# Shaping a nanobody to a bacterial SET domain

The target, a bacterial SET domain-containing protein, poses a problem of mixed chemistry. Its binding site combines a partly hydrophobic helix with strands and loops in which aromatic rings lie among charged and polar groups. A nanobody must cover the nonpolar surface without leaving buried polar groups unpaired. All structures and binding effects described here come from a prediction model, and none from laboratory measurement.

Target sequence: MTQARAARSQPPKSKTSSAAASGRRIQVRRSGVHGKGVFALQAIAAGETLIEYTGEIITWPEALRRHPHDPKDPNHTFFFHIDDKHVIDAKVGGNAARWINHACDPNCEADETDDGRVFIKALRDLRPGEELFYDYGLVIDERYTPKLKAEYACHCGSPRCRGTMLAPKR

Starting nanobody: EVQLVESGGGLVQTGGSLRLSCTASGSISSFLIMGWYRQVPGTQYELVAGIESGGDTFYEDSVKGRFTISRDNAKNTLYLQMNSLKPEDTGMYYCAGYPEPPRSDSWGQGTQVTVSS

Predicted structure:
Amino acid sequence: MTQARAARSQPPKSKTSSAAASGRRIQVRRSGVHGKGVFALQAIAAGETLIEYTGEIITWPEALRRHPHDPKDPNHTFFFHIDDKHVIDAKVGGNAARWINHACDPNCEADETDDGRVFIKALRDLRPGEELFYDYGLVIDERYTPKLKAEYACHCGSPRCRGTMLAPKR
Amino acid sequence: EVQLVESGGGLVQTGGSLRLSCTASGSISSFLIMGWYRQVPGTQYELVAGIESGGDTFYEDSVKGRFTISRDNAKNTLYLQMNSLKPEDTGMYYCAGYPEPPRSDSWGQGTQVTVSS
């Protein structure tokens, strides 16, 4: 009685290939922190890619041309800055990722690939019902006075909340 | 949130100059990009000029060579120097700032520019 399993060698697959974007594992709901938020619907493992932050990759001049503001009826824009010349416009082909809120001690990260795509990855195991957060990494090239920090106040509720969305500058 | 207030508009003759100011209640360094828009009532807003956080500027063709956008982060102020003004530059001018999502954009209430023939 002999079982032989022939395995054919294949070229290594690229580790930068597509990350699955799935609304089935996450859902937009009213946030406990701010406005809308995104919540896990099932257990999600640390390191798992949850969703791509989708939208049209455009230049800043084009983004400003297509999204003027009406002061009588203010609009919200959903831009993700991917480099010094380009932005993801999530009003065009965007998904749930655009609603993910900031936290100072986040459970997710926004991981940008070389081609400007942004993927939301779990930093740790998530349980069903947890709200997703990533650190927006907001850095301002100024001295962080108490007034400036208060202008960007953070209410994420983390025990280690910085009190501000401003990230430490180094 | 950061409030923006425009000033420096007014009545000027063709060929004249104006300098618009946009003063923020907080830091303008947190905006990824800032810009000036204009509108004639009953029309859509037209982008005029923008400035990126790194300092690069861009202009719509109708104002290139005549308008200059700049900013002073220490004073939390954005400027638009408008030279060689034409009647078609008449409109309400708005300052805007665009932060990282999900923060909302900031817009001022506008300042009127009227260019007489």

Residues are numbered sequentially along each chain, without an antibody numbering scheme. At the start, the binder's Ile33, Tyr37, Leu47, Phe58 and Tyr98 gather around target Leu64, while its first and third binding loops, CDR1 and CDR3, reach toward target Tyr152. Each mutant is made from the best design so far and compared with it.

1. Serine 29 to phenylalanine, in CDR1, is predicted to stabilize the complex. The serine lies against target Glu142, whereas the ring reaches Ile140 as well, plausibly covering more nonpolar surface. Elsewhere, binder Asp105 gains a hydrogen bond to target Thr77 and binder Glu52 loses its salt bridge to target Lys85, so the effect may not be purely local. Phe29 is carried forward.

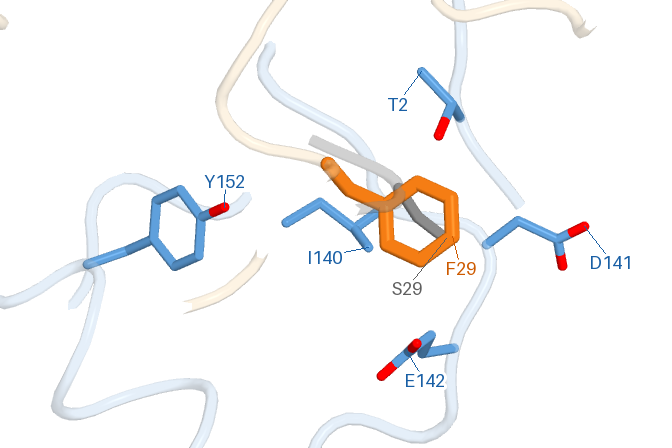
Serine 29 to phenylalanine near target Ile140, Glu142 and Tyr152, with the old side chain in gray, the new one in orange and target residues in blue. The close-ups each come from a single predicted structure, whose polar contacts are dashed; the discussion ignores those that don't recur across predictions.

2. For proline 102 to tyrosine, in CDR3, the predicted effect is negative. The proline rests against target Tyr136, but the mutant cannot be placed on the target with confidence, leaving no new contacts to explain the result. This version of the loop may depend on proline's restricted backbone or small size. Pro102 stays.

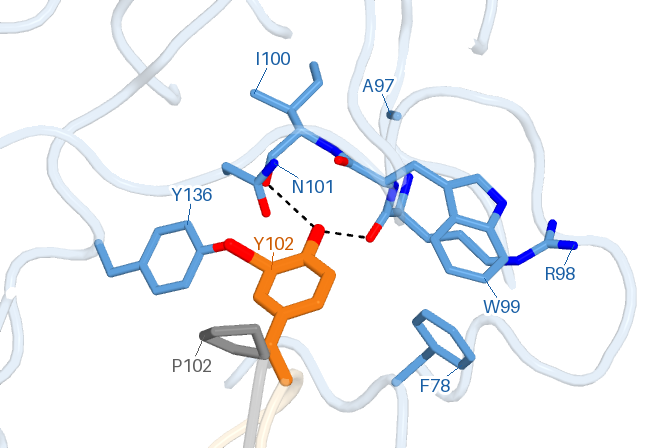
Proline 102 to tyrosine, with target Phe78, Trp99, Asn101 and Tyr136.

3. Changing proline 101 to glycine and aspartate 105 to asparagine, both in CDR3, gives a mutant predicted to bind better. Pro101 leans on target Phe78, whereas Gly101 forms a main-chain hydrogen bond with the backbone of target Phe79. Position 105 trades its bonds to target Thr77 for a similar backbone pairing with Asn75. Binder Pro102 now meets target Phe78, and binder Arg103 meets target His34. Glycine has the amide hydrogen and flexibility that proline lacks, which may help the loop settle against the strand, although neither substitution is tested alone. Both are kept.

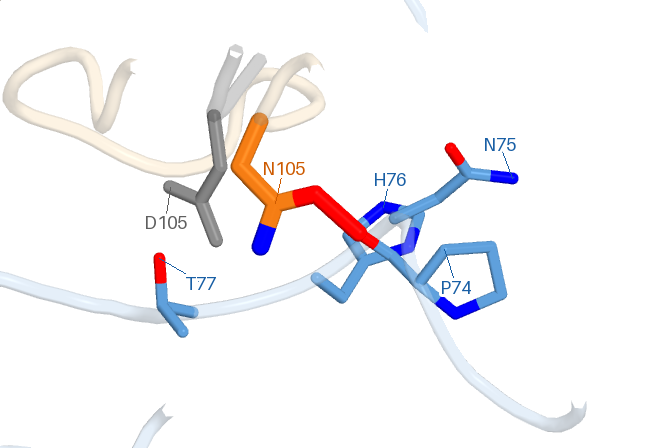
Aspartate 105 to asparagine, beside target Asn75, His76 and Thr77.

4. Leucine 32 to isoleucine in CDR1, together with proline 102 to threonine, is predicted to destabilize the complex. Ile32 keeps the leucine's contact with target His81 and adds Trp60. Thr102, however, leaves the proline's place against target Phe78 and Trp99 and only grazes Phe79 and Tyr152. The binder shifts, and its Ile33 loses target Phe79. Lost packing against the aromatic rings is a plausible cause, but the two substitutions cannot be separated. Neither is kept.

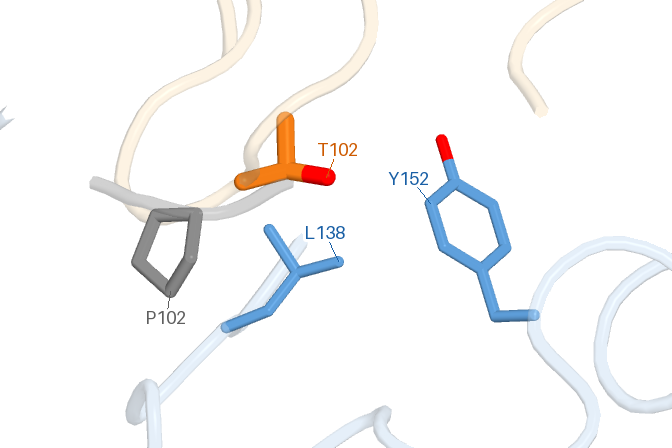
Proline 102 to threonine near target Leu138 and Tyr152, with the old binder superimposed on the new pose.

5. With glutamate 52 to methionine in CDR2 and glycine 101 to phenylalanine, the mutant is predicted to bind worse. Met52 lies against target Trp60, as the glutamate does. Phe101 finds target Tyr136, Leu138 and Met165 but gives up the backbone bond to Phe79. As the binder moves, its Leu32 and Ile33 come away from target His81 and Phe79. The new hydrophobic contacts apparently do not make up for the lost fit along the strand, and the mutant is set aside.

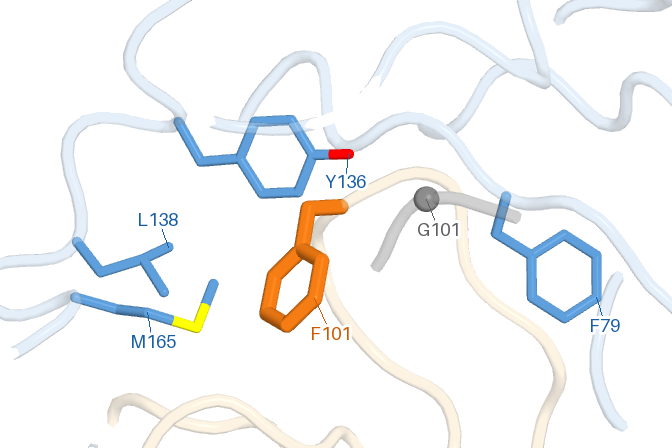
Glycine 101 to phenylalanine, with target Phe79, Tyr136, Leu138 and Met165.

6. Proline 102 to tyrosine, now in the loop containing Gly101 and Asn105, has a strongly negative predicted effect. The tyrosine lies against target Tyr152 instead of taking the proline's place on Phe78 and Trp99. The binding position shifts, and binder Leu32, Ile33 and Tyr45 lose target His81, Phe79 and His69, respectively. In this setting, the larger ring seems to fit only by disturbing the wider interface. Pro102 is retained.

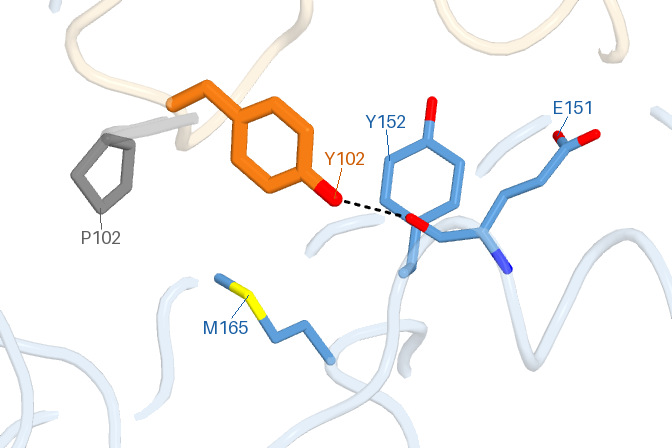
Proline 102 to tyrosine near target Glu151, Tyr152 and Met165, with the old binder superimposed on the new pose.

7. Phenylalanine 29 to leucine, glycine 54 to histidine, tyrosine 98 to leucine and serine 104 to glycine are together predicted to destabilize the complex. Leu29 preserves the phenylalanine's contacts, while positions 54 in CDR2 and 104 in CDR3 remain at the fringe of the interface. The clearest change is at CDR3 position 98. Leucine still touches target Leu64 and Phe79 and adds Pro68, but loses Thr77 and the tyrosine's hydrogen bond to the His67 backbone. That missing bond is a reasonable suspect, though it is not isolated. All four substitutions are dropped.

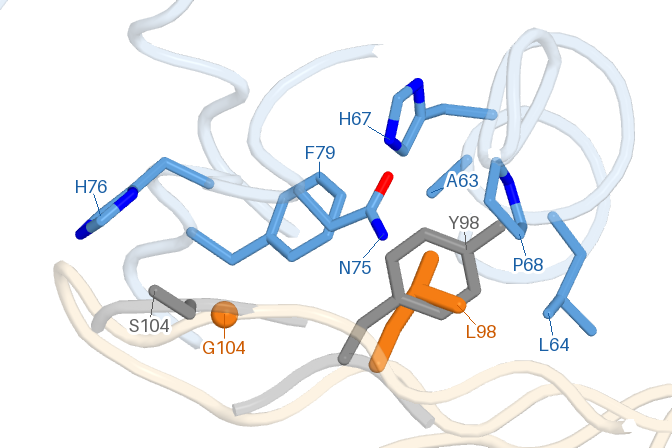
Tyrosine 98 to leucine and serine 104 to glycine, with target Leu64, His67, Pro68, Asn75, His76 and Phe79.

8. The mutant combining glycine 50 to asparagine, glutamate 52 to proline, tyrosine 98 to arginine and asparagine 105 to serine is predicted to bind far worse. No reliable binding position emerges, so only the old contacts offer clues. Gly50, in CDR2, sits at the edge of target Trp60 and Leu64, where a side chain might crowd the helix. Arg98 would bring a charge to where the tyrosine meets target Leu64 and Phe79. Pro52 could distort CDR2, and Ser105 might disturb the backbone bond to target Asn75. None is carried forward.

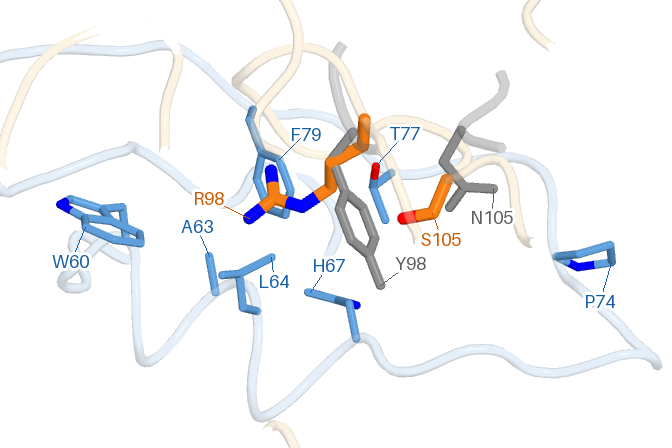
Tyrosine 98 to arginine and asparagine 105 to serine, superimposed on the earlier design's pose near target Leu64, His67, Thr77 and Phe79.

9. For glutamate 52 to alanine with serine 104 to proline, the predicted effect is positive. Ala52 maintains contact with target Trp60 without holding a carboxylate beside its ring. Pro104 rests against target Asn75, which the serine only brushes, and binder Asp56 gains contact with target Lys85. Removing the charge or stiffening CDR3 could each account for the gain. Both substitutions enter the best design so far.

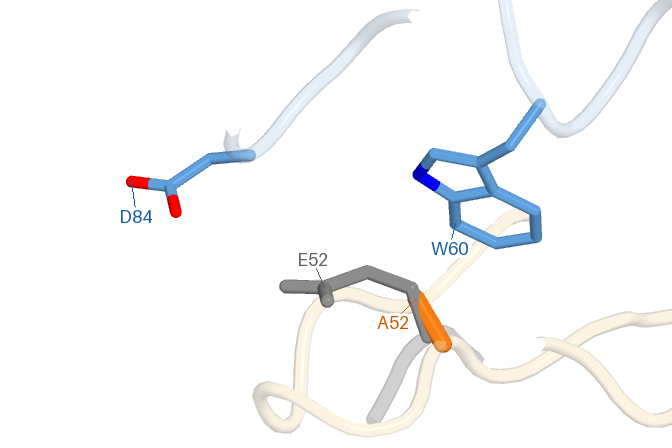
Glutamate 52 to alanine, beside target Trp60 and Asp84.

10. Methionine 34 to tyrosine in CDR1, with arginine 103 to glutamate in CDR3, leaves predicted binding essentially unchanged. Position 34 makes only glancing contact with the target before and after. Glu103 loosens the arginine's contact with target His34, and binder Phe29 and Asp56 lose target Ile140 and Lys85. Tolerance of a charge reversal suggests that position 103 contributes little here, unless the two effects cancel. Met34 and Arg103 stay.

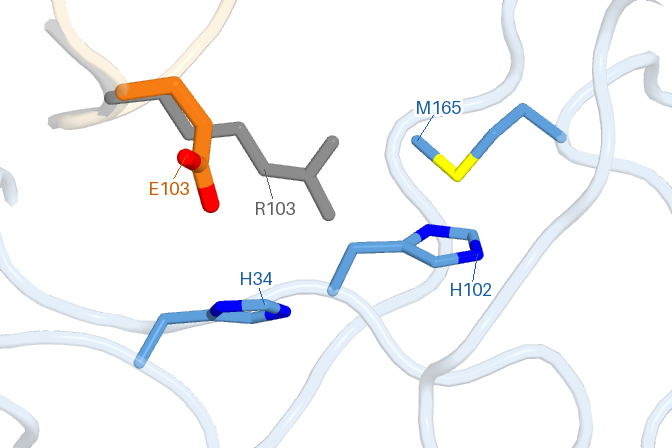
Arginine 103 to glutamate, with target His34, His102 and Met165.

11. Glycine 54 to asparagine, tyrosine 98 to alanine, glycine 101 to leucine and proline 102 to threonine are jointly predicted to destabilize the complex severely. Asn54 remains peripheral. Of the tyrosine's partners on the target, Ala98 retains only Phe79, losing Leu64, His67 and Thr77. Leu101 exchanges the backbone bond to target Phe79 for contacts with Ala4, Phe80 and Tyr136, while Thr102 leaves Phe78 and Trp99. The binder shifts, probably because several CDR3 attachments disappear at once. The mutant is discarded.

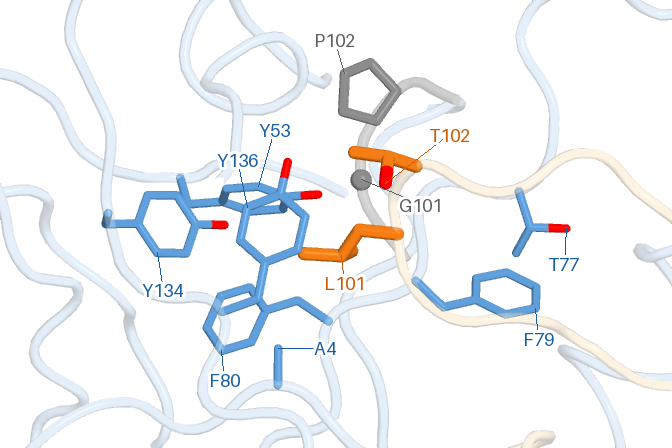
Glycine 101 to leucine and proline 102 to threonine, with target Ala4, Phe79, Phe80 and Tyr136.

12. Phenylalanine 29 to serine, paired with glycine 54 to serine, has a roughly neutral predicted effect. Ser29 keeps target Tyr152 but loses Ile140. Ser54 grazes target Asp84 instead of Asp141, and binder Asp56 loses its salt bridge to target Lys85. The contacts do not explain why removing a previously helpful ring costs so little. Its value may depend on the surrounding design, or Ser54 may compensate. The best design so far is unchanged.

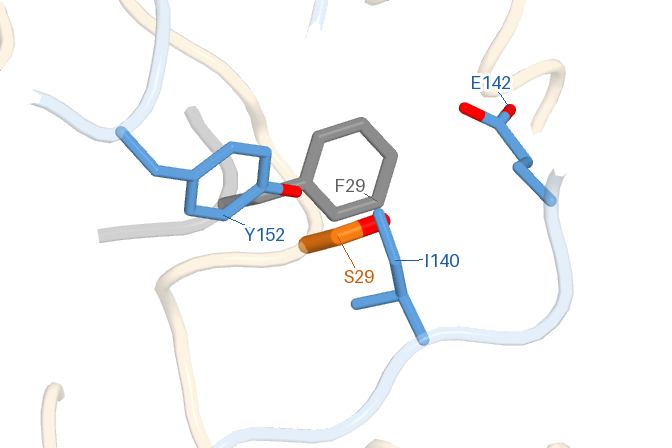
Phenylalanine 29 to serine, near target Ile140, Glu142 and Tyr152.

13. With proline 102 to tyrosine in the design containing Ala52 and Pro104, the mutant is predicted to bind about as well. The tyrosine preserves the proline's contacts with target Phe78 and Trp99 and extends to His34, Lys36, His76 and Asn101. It hydrogen-bonds to the backbone of target Lys36, while its own backbone bonds to target Tyr136. Since mutant 6 differs only at positions 52 and 104, those residues appear to influence how the ring fits. Binder Asp56, however, loses its bonds to target Trp60 and Lys85, perhaps offsetting the gains. The substitution is not adopted.

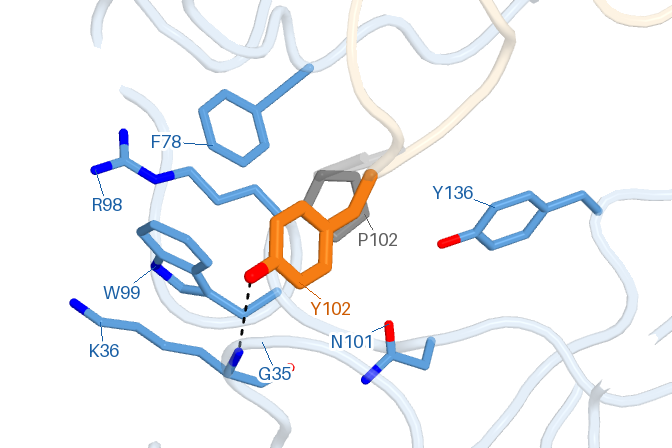
Proline 102 to tyrosine, among target Lys36, Phe78, Trp99, Asn101 and Tyr136.

14. Glycine 54 to asparagine, on its own, makes little predicted difference. The glycine just reaches target Asp141, and the asparagine adds only faint contact with Asp84 and Val139. Binder Phe29 loses target Tyr152 and binder Asp56 loses target Trp60, with no clear penalty. Position 54 seems too far toward the rim for an amide to find a firm partner. Gly54 stays.

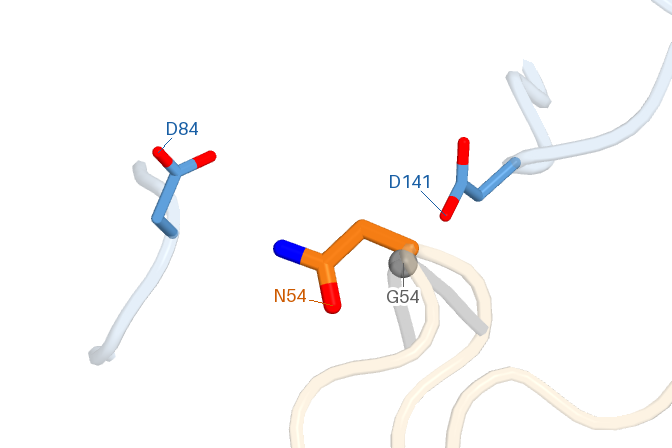
Glycine 54 to asparagine, near target Asp84 and Asp141.

15. Serine 27 to asparagine, serine 30 to tyrosine, glycine 54 to asparagine and proline 102 to tyrosine are together predicted to stabilize the complex. In CDR1, Asn27 keeps the serine's contact with target Tyr152 and adds a hydrogen bond to the Glu151 backbone. Tyr30 reaches target Met165, where the serine has no steady partner. Asn54 stays at the rim, and Tyr102 again lies against target Phe78 and Trp99 while bonding to Lys36 and Tyr136. Because Asn54 and Tyr102 are each neutral alone in this background, the gain probably involves the CDR1 substitutions or cooperation within the set. All four are carried forward.

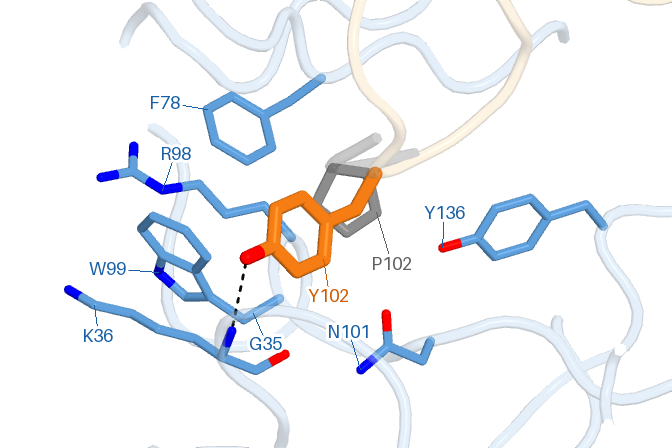
Proline 102 to tyrosine, with target Gly35, Lys36, Phe78, Trp99 and Tyr136.

16. Tyrosine 102 to phenylalanine yields a mutant predicted to bind worse. The ring still meets target Phe78, Trp99 and Asn101, but its contacts with His34 and Lys36 vanish, along with the hydrogen bonds to Lys36 and Tyr136. Binder Tyr30 also loses target Met165. Only a hydroxyl has been removed, which suggests that this group helps hold the ring in place through the target's backbone. Tyr102 is retained.

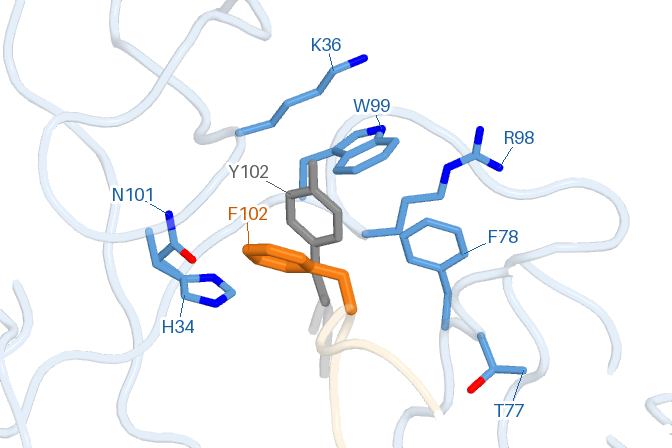
Tyrosine 102 to phenylalanine, with target His34, Lys36, Phe78, Trp99 and Asn101.

17. For glycine 35 to serine, glycine 50 to asparagine, alanine 52 to isoleucine and phenylalanine 58 to isoleucine, the predicted effect is strongly negative. The complex has no dependable predicted arrangement. All four original residues face the target helix: Gly35 of CDR1 borders target Leu64, while Gly50, Ala52 and Phe58 of CDR2 lie near or against target Trp60. Enlarging three small residues while removing an aromatic ring may spoil this close fit, though no single cause can be assigned. The mutant is not kept.

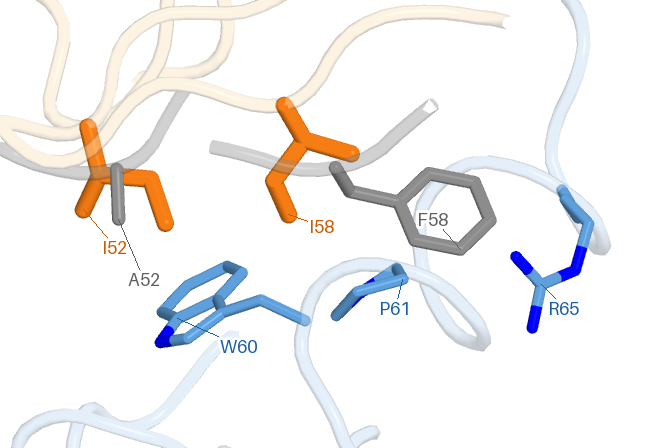
Phenylalanine 58 to isoleucine and alanine 52 to isoleucine, near target Trp60, Pro61 and Arg65.

Mutant 15 is the best design overall. It is predicted to bind far better than the starting nanobody, with a confidently modelled interface, and carries Asn27, Phe29, Tyr30, Ala52, Asn54, Gly101, Tyr102, Pro104 and Asn105.

Final nanobody: EVQLVESGGGLVQTGGSLRLSCTASGNIFYFLIMGWYRQVPGTQYELVAGIASNGDTFYEDSVKGRFTISRDNAKNTLYLQMNSLKPEDTGMYYCAGYPEGYRPNSWGQGTQVTVSS

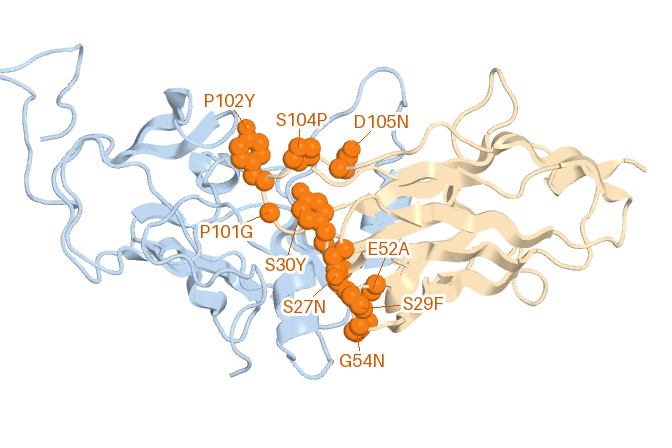
The final complex, with the target in pale blue, the binder in pale orange and side chains that differ from the start as orange spheres.

Against this target, the predictions favor a close, largely hydrophobic cover for the helix bearing Trp60 and Leu64. The binder supplies it with Ile33, Tyr37, Leu47 and Phe58, alongside small residues at 35, 50 and 52. At the edges, binder Glu60 pairs with target Arg65, and binder Tyr45 and Trp107 rest on target Pro68. Several of these positions are never varied, so their importance rests on modelled contacts alone.

In CDR3, the predictions favor tyrosine at 98, bridging target Leu64 and Phe79 while bonding to the His67 backbone, and glycine at 101, paired with the Phe79 backbone. Position 102 needs a ring against target Phe78 and Trp99. Proline serves, and tyrosine adds a bond to the target's Lys36 backbone, but fits there only in designs that also carry Ala52 and Pro104. In CDR1, the favored design has an amide at 27 bonding to target Glu151 and aromatic rings at 29 and 30 against target Ile140 and Met165, although the ring at 29 may be dispensable. Binder positions 34, 54 and 103 appear tolerant.

The predictions disfavor mutants that put bulk at 101, replace Tyr98, place threonine at 102 or crowd the helix-facing surface, though each of these is seen only in combination with other substitutions. They also disfavor removing the hydroxyl from a well-seated Tyr102. Added nonpolar contact is not expected to help when it costs the binder its hydrogen bonds to the target's backbone.